# Fitting a minibinder to the loops of a DUF3168 protein

A phenylalanine on a surface loop sits in the middle of this binding site, near a tryptophan, a histidine and two acidic residues. The target is a DUF3168 domain-containing protein from Coriobacteriia, and the binder is a helical minibinder of 70 residues. All structures here, and all verdicts on whether binding rises, falls or holds, are computed rather than measured.

Target sequence: MDIEADVARCLCELAGADATLEPVAGHPEPYITVEQVGGGGGFLEPVQLDIDCWGTEGKGGRKQAKALAEKVKVAVPSLEDELPNVFHPEVTNQYKMPDPDTRRARYVVQVQLWVCE

Starting binder: SNFTPKDMLRKIIKKLKRLAKETDDPKDKKLAEDRAKEGEELIDKLTDKGLEKMIMSHFRVVVALSEKLQ

The two are predicted to dock like this:
């Protein structure tokens, strides 16, 4: 099981936005990236995910990124219903973090969940 | 966090009980029921390592039975 890919695929459908595992330079639309940033090393250790919610470059990108983050937060509880190996997904934090290199707008939704295989 | 190994086992027991109601195969029904009952009887008696083993074994039953229903 690839938790990053599985969550990205699920969020693409639930939030209605493209979802990738790496940032995409010049992506023409608001989109999501999924990255495991911690956890998952031991049995029942929760997995820590960053869900980056990107707006478009330029005017309105911050509003788009924030709107996408809200859709992602609404979708997170449904991950348990859609992914049979996923248990107790929980939004643990959200914060604004524009890309330091390109200044592209981003809100990060942090998620904790448990995985069983 | 407040999500514990016992909490995960409780969720797996719930899935087993649901599968027992949904399956048409009497052997699969009995397997799911027996595993759910075993979980309920032992959940407060197992060490953390015992809970881990039971979670893994019982989740494999959930997956196997779920695949048969598809």
């Amino acid at each position: 099981m690839d938790i990053e890919a599985d969550v990205a695929r699920c969020l693409c459908e639930l939030a209605g936005a493209d979802a990738t595992l790496e940032p995409v330079a010049g992506h023409p639309e608001p989109y999501i990236t999924v990255e495991q940033v911690g956890g998952g090393g031991g049995f029942l250790e929760p997995v820590q995910l960053d869900i980056d919610c990107w707006g478009t470059e330029g005017k309105g990108g911050r509003k788009q990124a924030k709107a996408l983050a809200e859709k992602v937060k609404v979708a997170v509880p449904s991950l348990e219903d859609e992914l049979p190996n996923v248990f107790h997904p929980e939004v643990t934090n959200q914060y604004k973090m524009p890309d330091p290199d390109t200044r592209r707008a981003r809100y990060v939704v942090q998620v904790q969940l448990w995985v069983c295989e | 966090s407040n999500f514990t190994p016992k909490d995960m086992l409780r969720k797996i027991i719930k899935k087993l009980k649901r599968l027992a109601k949904e399956t048409d195969d009497p052997k699969d029904k009995k397997l799911a029921e027996d595993r759910a009952k075993e979980g309920e009887e032992l959940i407060d008696k197992l060490t953390d390592k015992g809970l881990e083993k039971m979670i893994m074994s019982h989740f494999r039953v959930v997956v196997a039975l779920s695949e048969k229903l598809q």

That phenylalanine is the target's Phe87. The binder meets it with Phe3 from its N-terminal loop, Met8, Lys11, Ile12 and Lys15 from helix 1, and Phe59 from helix 3. Each variant makes one substitution in the best design so far and is compared with it.

## Around the target's Trp114 and Phe43

Does valine in place of the binder's Phe3 cost us anything in binding? Yes, a great deal of predicted binding is lost. Phe3 rests against the target's Phe87, His88 and Trp114, whereas the valine variant cannot be placed reliably on the target. A short, branched side chain probably cannot span these rings.

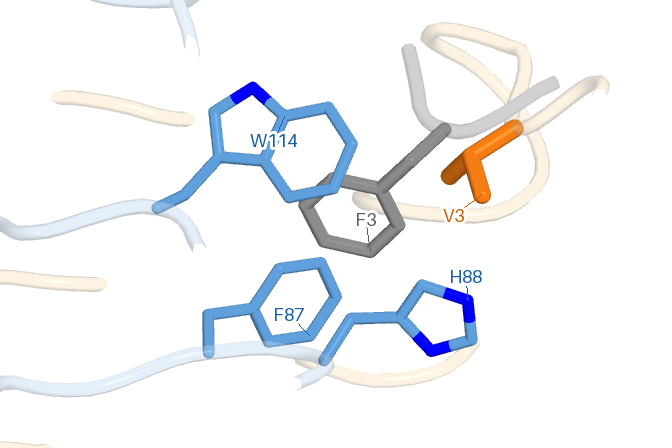
Valine (orange) in place of the binder's Phe3 (gray), with the target's Phe87, His88 and Trp114 in blue. Each close-up shows one of several predicted models, with close polar atoms joined by dashes; the description keeps to bonds found in a majority of the models.

Can the variant with tyrosine in place of the binder's Met8 out-bind the best design so far? No, it is predicted to fall short. From helix 1, methionine touches the target's Leu44 and Phe87, and tyrosine also reaches Phe43, Trp114 and Cys116. The wider contact does not explain the loss, though a rigid ring may fit less comfortably than a flexible chain.

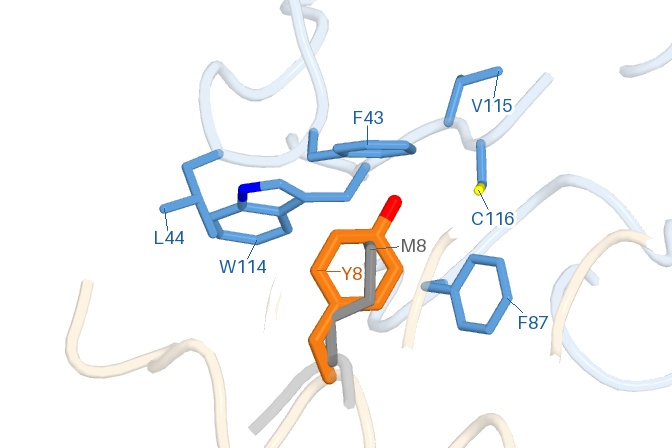
Tyrosine in place of the binder's Met8, with the target's Phe43, Leu44, Phe87, Trp114 and Cys116.

How does serine in place of the binder's Phe3 alter the interaction with the target? The modelled interaction is greatly diminished. The ring that lies against the target's Phe87, His88 and Trp114 is gone, and no trustworthy arrangement of the complex emerges. Small, polar serine presumably offers this aromatic patch too little surface.

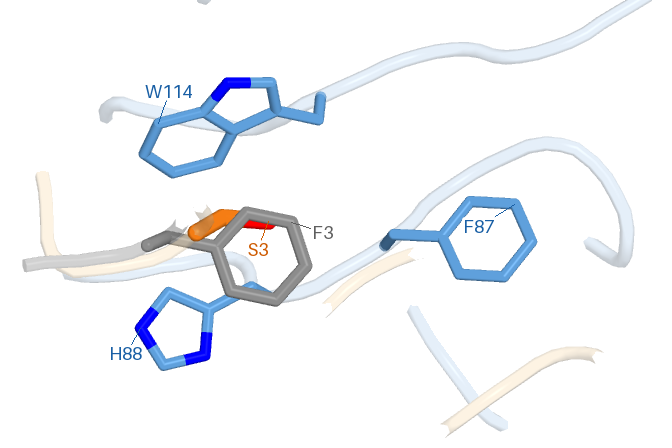
Serine in place of the binder's Phe3, laid onto the earlier design's pose, with the target's Phe87, His88 and Trp114.

Does isoleucine in place of the binder's Glu52 cost any binding? Yes, predicted binding drops. Both side chains lean from helix 3 onto the target's Phe43, and the variant adds contacts from the binder's Arg18 and Ser66 to the target's Asp81 and Pro84, respectively. A hydrophobic partner for Phe43 looks sensible, and the contacts leave the drop unexplained.

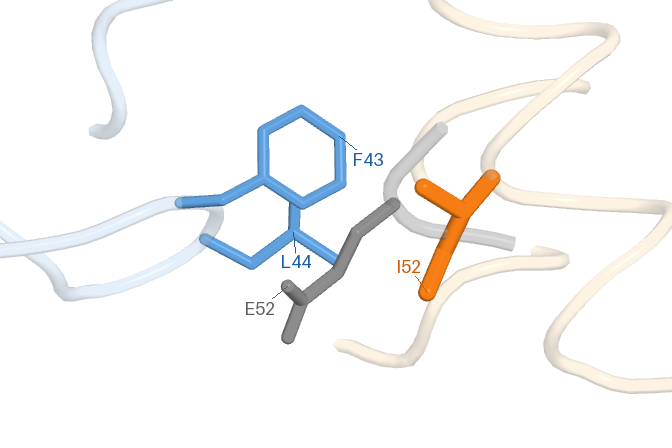
Isoleucine in place of the binder's Glu52, with the target's Phe43 and Leu44.

## The helices facing the target's Phe87

Can tyrosine in place of the binder's Ile12 beat the best design so far? No, it falls far short in the prediction. Isoleucine on helix 1 sits directly against the target's Phe87, and with tyrosine the binder's placement becomes uncertain. There is likely too little room for a large ring.

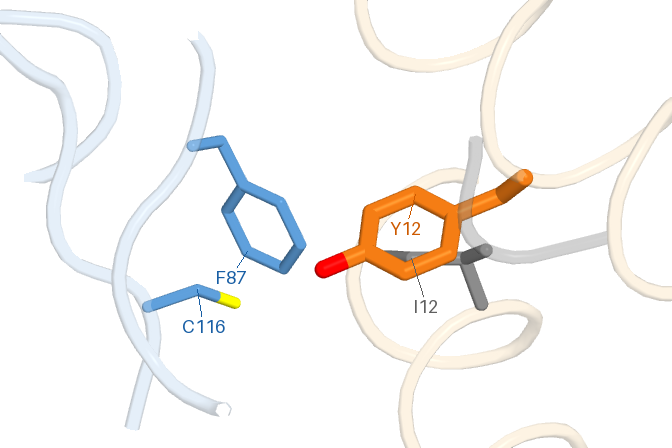
Tyrosine in place of the binder's Ile12, with the target's Phe87 and Cys116.

What does histidine in place of the binder's Lys15 do to the interaction? The computed interaction is diminished. Lysine reaches from helix 1 to lie against the target's Phe87, which histidine only grazes. Lysine has a long hydrocarbon stem beneath its charge, and the shorter histidine may be unable to copy that packing.

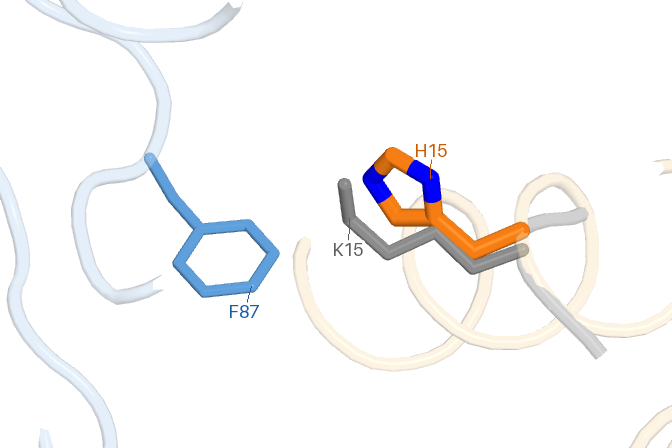
Histidine in place of the binder's Lys15, with the target's Phe87.

Is there a cost to methionine in place of the binder's Lys15? Yes, binding is expected to weaken. Methionine resembles the lysine stem and might seem an equal partner for the target's Phe87, yet the model gives no dependable bound structure. This suggests that lysine's charged tip matters too. The starting binder remains the best design so far.

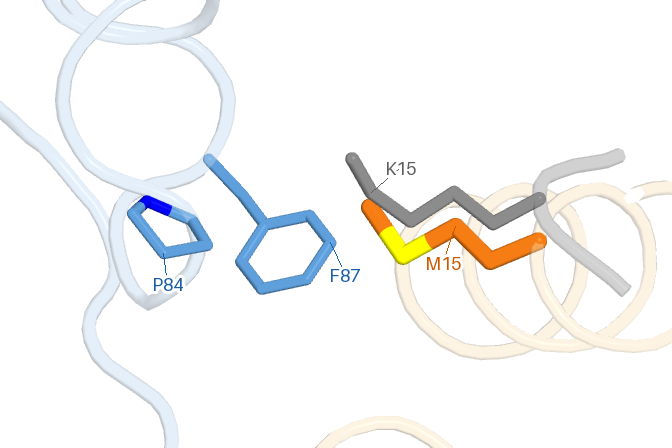
Methionine in place of the binder's Lys15, with the target's Pro84 and Phe87.

Can the variant with asparagine in place of the binder's Phe59 out-bind the best design so far? Yes, it is predicted to, and Asn59 is carried forward. Phenylalanine on helix 3 touches the target's Asn85, Phe87, Cys116 and Glu117. Asparagine keeps Phe87 and Cys116 and makes a hydrogen bond to the Cys116 backbone.

Elsewhere, the binder's Lys15 gains hydrogen bonds to the target's backbone at Pro84 and Val86, and the binder's Ser66 meets Pro84. The smaller, polar side chain may let both helices settle more snugly against this loop.

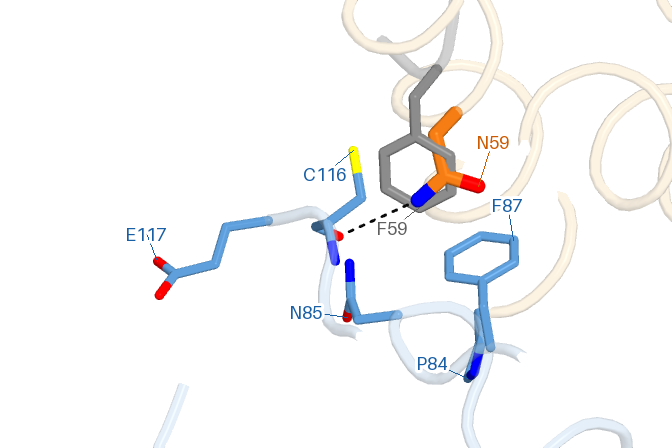
Asparagine in place of the binder's Phe59, with the target's Pro84, Asn85, Phe87, Cys116 and Glu117.

How does valine in place of the binder's Ile12 alter the interaction? The predicted interaction is enhanced, and Val12 is kept. Valine, one carbon smaller, preserves the contact with the target's Phe87, while the binder's Phe3 now also reaches the target's Leu44. Together with the tyrosine result, this suggests a tight space that suits a compact side chain.

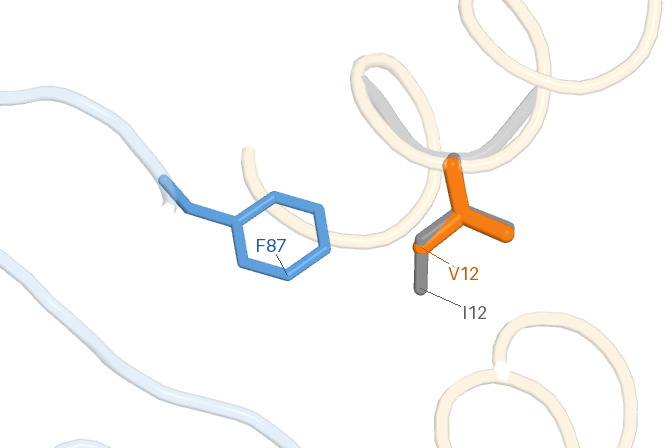
Valine in place of the binder's Ile12, with the target's Phe87.

Does glycine in place of the binder's Lys11 cost us anything? No, the design gains predicted binding, and Gly11 joins Val12 and Asn59. Lysine on helix 1 contacts the target's Glu80 and Phe87 and forms a salt bridge with Glu80, whereas glycine hardly reaches either. Those losses do not account for the gain, and glycine usually destabilizes a helix. An exposed salt bridge can be worth little, however, because water competes for both charges.

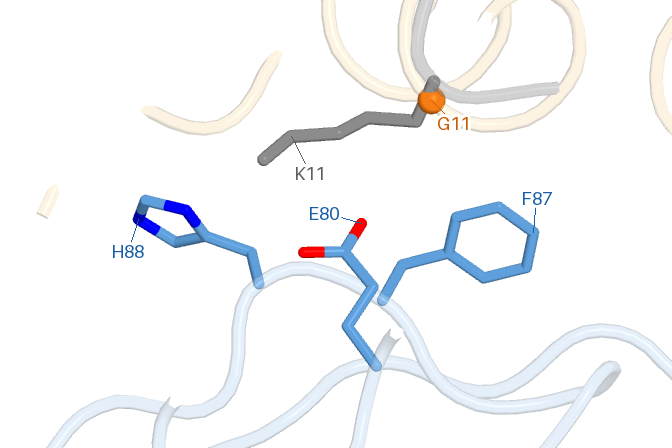
Glycine in place of the binder's Lys11, with the target's Glu80, Phe87 and His88.

## The target's aromatic patch and loop backbone

Can the variant with leucine in place of the binder's Phe3 out-bind the best design so far? No, its computed binding falls short. Phe3 now spans the target's Leu44, Phe87, His88 and Trp114, and leucine retains only His88 and Trp114. Hydrophobic character alone seems insufficient without the breadth of the ring.

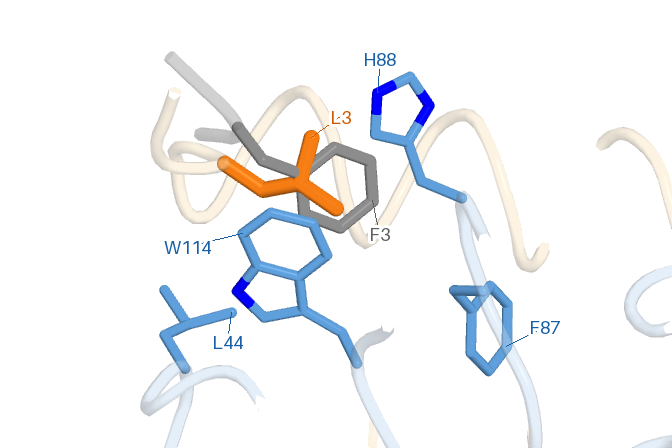
Leucine in place of the binder's Phe3, with the target's Leu44, Phe87, His88 and Trp114.

How does tyrosine in place of the binder's Lys15 change the interaction? The modelled interaction is sharply diminished. In the best design so far, Lys15 lies against the target's Pro84 and Phe87 and makes hydrogen bonds to the backbone of Glu80, Leu83, Pro84 and Val86. With tyrosine, no convincing complex is found. An ammonium group can donate to several carbonyl oxygens at once, an arrangement a bulky phenol is unlikely to reproduce.

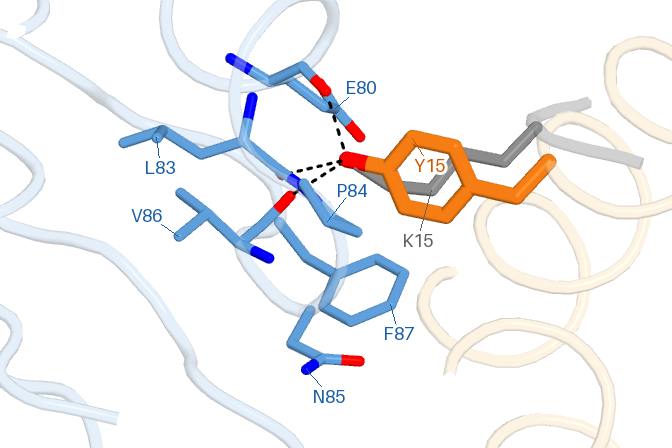
Tyrosine in place of the binder's Lys15, with the target's Glu80, Leu83, Pro84, Val86 and Phe87.

Do we give up any binding with isoleucine in place of the binder's Met8? Yes, the predicted loss is large. Methionine contacts the target's Leu44, Phe87 and Cys116, while isoleucine contacts Phe87 and Trp114. The binder's Phe3 also loses its hold on the target's Leu44 and Phe87. Branching near the backbone may disturb this shared packing, and the tyrosine result likewise points to a need for a slim, flexible chain.

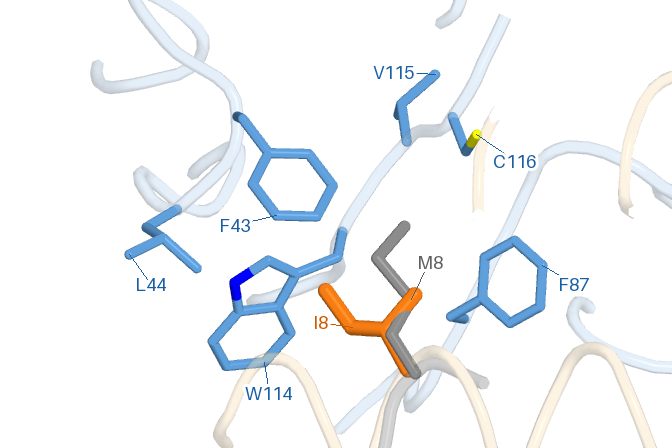
Isoleucine in place of the binder's Met8, with the target's Phe43, Leu44, Phe87, Trp114 and Cys116.

Can isoleucine in place of the binder's Phe3 outdo the best design so far? No, it is expected to bind less well. Isoleucine keeps the target's Leu44, His88 and Trp114 but misses Phe87. The binder's Asp7 gains a backbone hydrogen bond with the target's His88, and the binder's Met8 reaches Trp114, but these apparently do not make up for the missing ring.

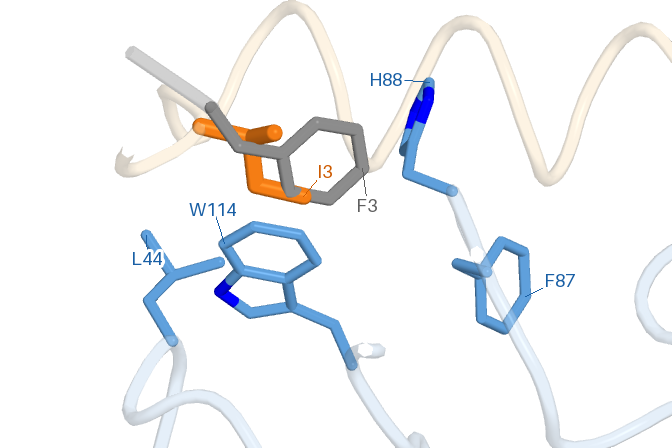
Isoleucine in place of the binder's Phe3, with the target's Leu44, Phe87, His88 and Trp114.

What happens to the interaction with glutamate in place of the binder's Lys15? It is greatly diminished in the prediction. Lysine's hydrogen bonds and its packing against the target's Pro84 and Phe87 vanish, glutamate finds no lasting partner, and the binder sits differently. A carboxylate cannot donate hydrogen bonds to backbone carbonyls and is probably repelled by them.

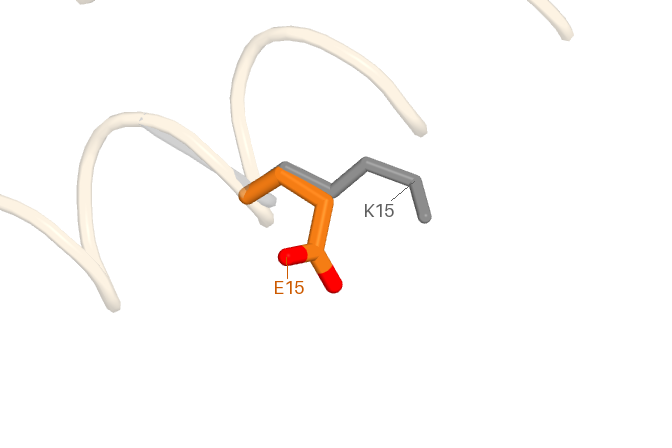
Glutamate in place of the binder's Lys15, with the old binder laid onto the new pose and no target residue near enough to draw.

## The binder's N-terminal loop and the rim of the site

Does asparagine in place of the binder's Ser1 cost anything? There is no cost; predicted binding holds about level. At the tip of the binder's loop, serine only brushes the target's Glu90, and asparagine only brushes Trp114, so neither seems to contribute much. Ser1 stays.

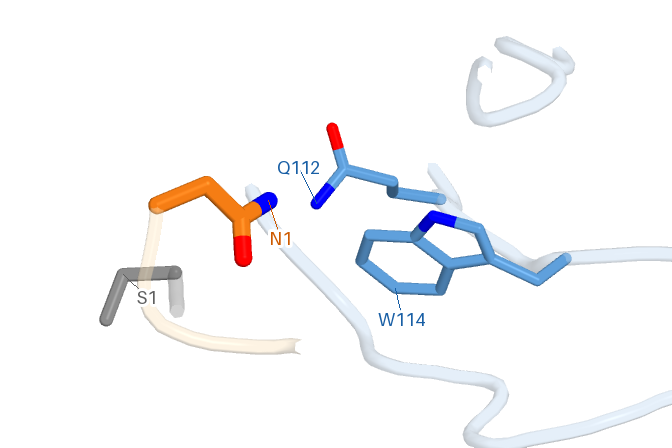
Asparagine in place of the binder's Ser1, with the target's Gln112 and Trp114.

Can the variant with lysine in place of the binder's Glu52 out-bind the best design so far? No, the two roughly tie in the prediction, and Glu52 stays. Both side chains rest on the target's Phe43, so the sign of the charge appears unimportant. Given the earlier loss with isoleucine, a flexible stem with a polar end may be what suits this helix 3 position.

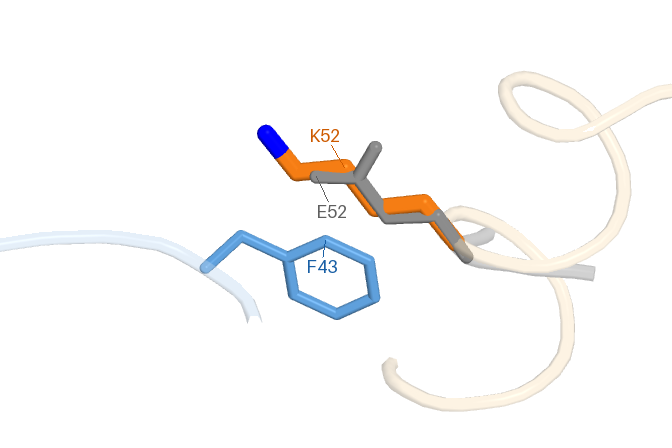
Lysine in place of the binder's Glu52, with the target's Phe43.

How does valine in place of the binder's Gly11 alter the interaction? It leaves the computed strength essentially unaltered, and Gly11 is retained. Valine presses against the target's Glu80 and Phe87, which glycine scarcely meets. The binder's Lys14 gains salt bridges to the target's Glu80 and Asp81, and the binder's Met8 reaches the target's Phe43, but the binder's Asn59 loses its packing against Cys116. These changes may cancel out.

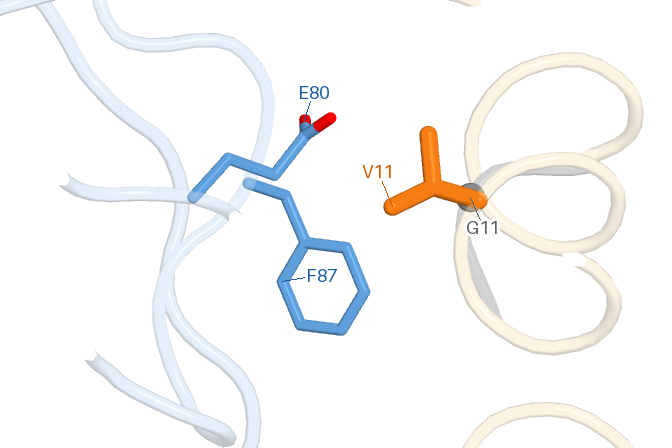
Valine in place of the binder's Gly11, with the target's Glu80 and Phe87.

Does serine in place of the binder's Phe3 cost us binding now that Gly11, Val12 and Asn59 are present? Yes, the predicted loss is again large. Serine keeps no stable contact where phenylalanine covers the target's Leu44, Phe87, His88 and Trp114. The binder's Met8 picks up Trp114, but the design evidently still depends on the ring.

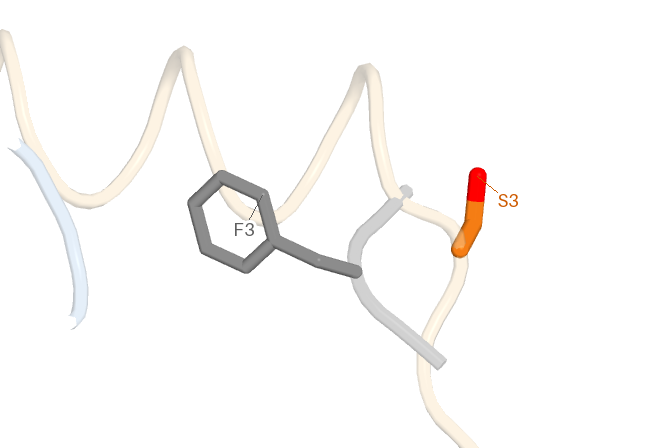
Serine in place of the binder's Phe3, with the old binder laid onto the new pose and no target residue near enough to draw.

## The whole interface

The best design overall has glycine in place of Lys11, valine in place of Ile12 and asparagine in place of Phe59. It is predicted to bind far better than the starting binder, and its interface is modelled with confidence.

Final binder: SNFTPKDMLRGVIKKLKRLAKETDDPKDKKLAEDRAKEGEELIDKLTDKGLEKMIMSHNRVVVALSEKLQ

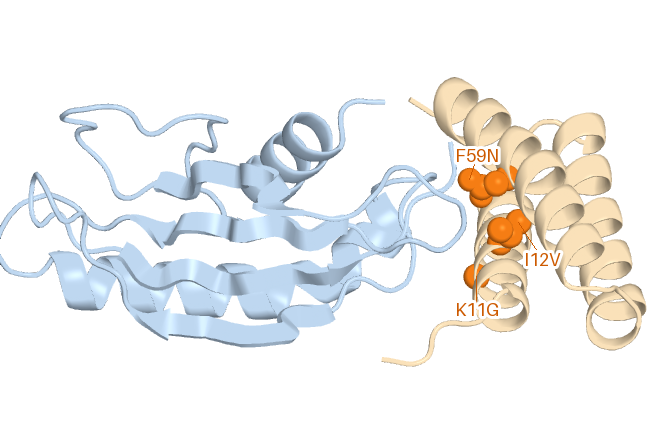
The final complex, with the target in pale blue, the binder in pale orange and the side chains that differ from the start as orange spheres.

The predictions favor a binder that covers the target's Phe87 and its neighbors with closely fitted hydrophobic side chains. That means phenylalanine at binder position 3, flexible methionine at 8 and compact valine at 12. They also favor polar groups facing the exposed backbone of the target's loops, with lysine at 15 and asparagine at 59. In the final model, Asn59 makes its hydrogen bond to the target's Pro84 backbone and still touches Phe87 and Cys116.

Around this core, the binder's Pro5, Ile55 and Ser66 meet the target's Leu44, Phe43 and Pro84, respectively, and the binder's Arg18 forms a salt bridge with Asp81, although no variant tests these positions. There is some freedom at binder position 1 (serine or asparagine), 11 (glycine or valine) and 52 (glutamate or lysine).

The predictions argue against a small or aliphatic residue at binder position 3, tyrosine or isoleucine at 8, lysine at 11, a large ring at 12 or 59, and isoleucine at 52. They also disfavor every replacement tried for Lys15, especially tyrosine and glutamate.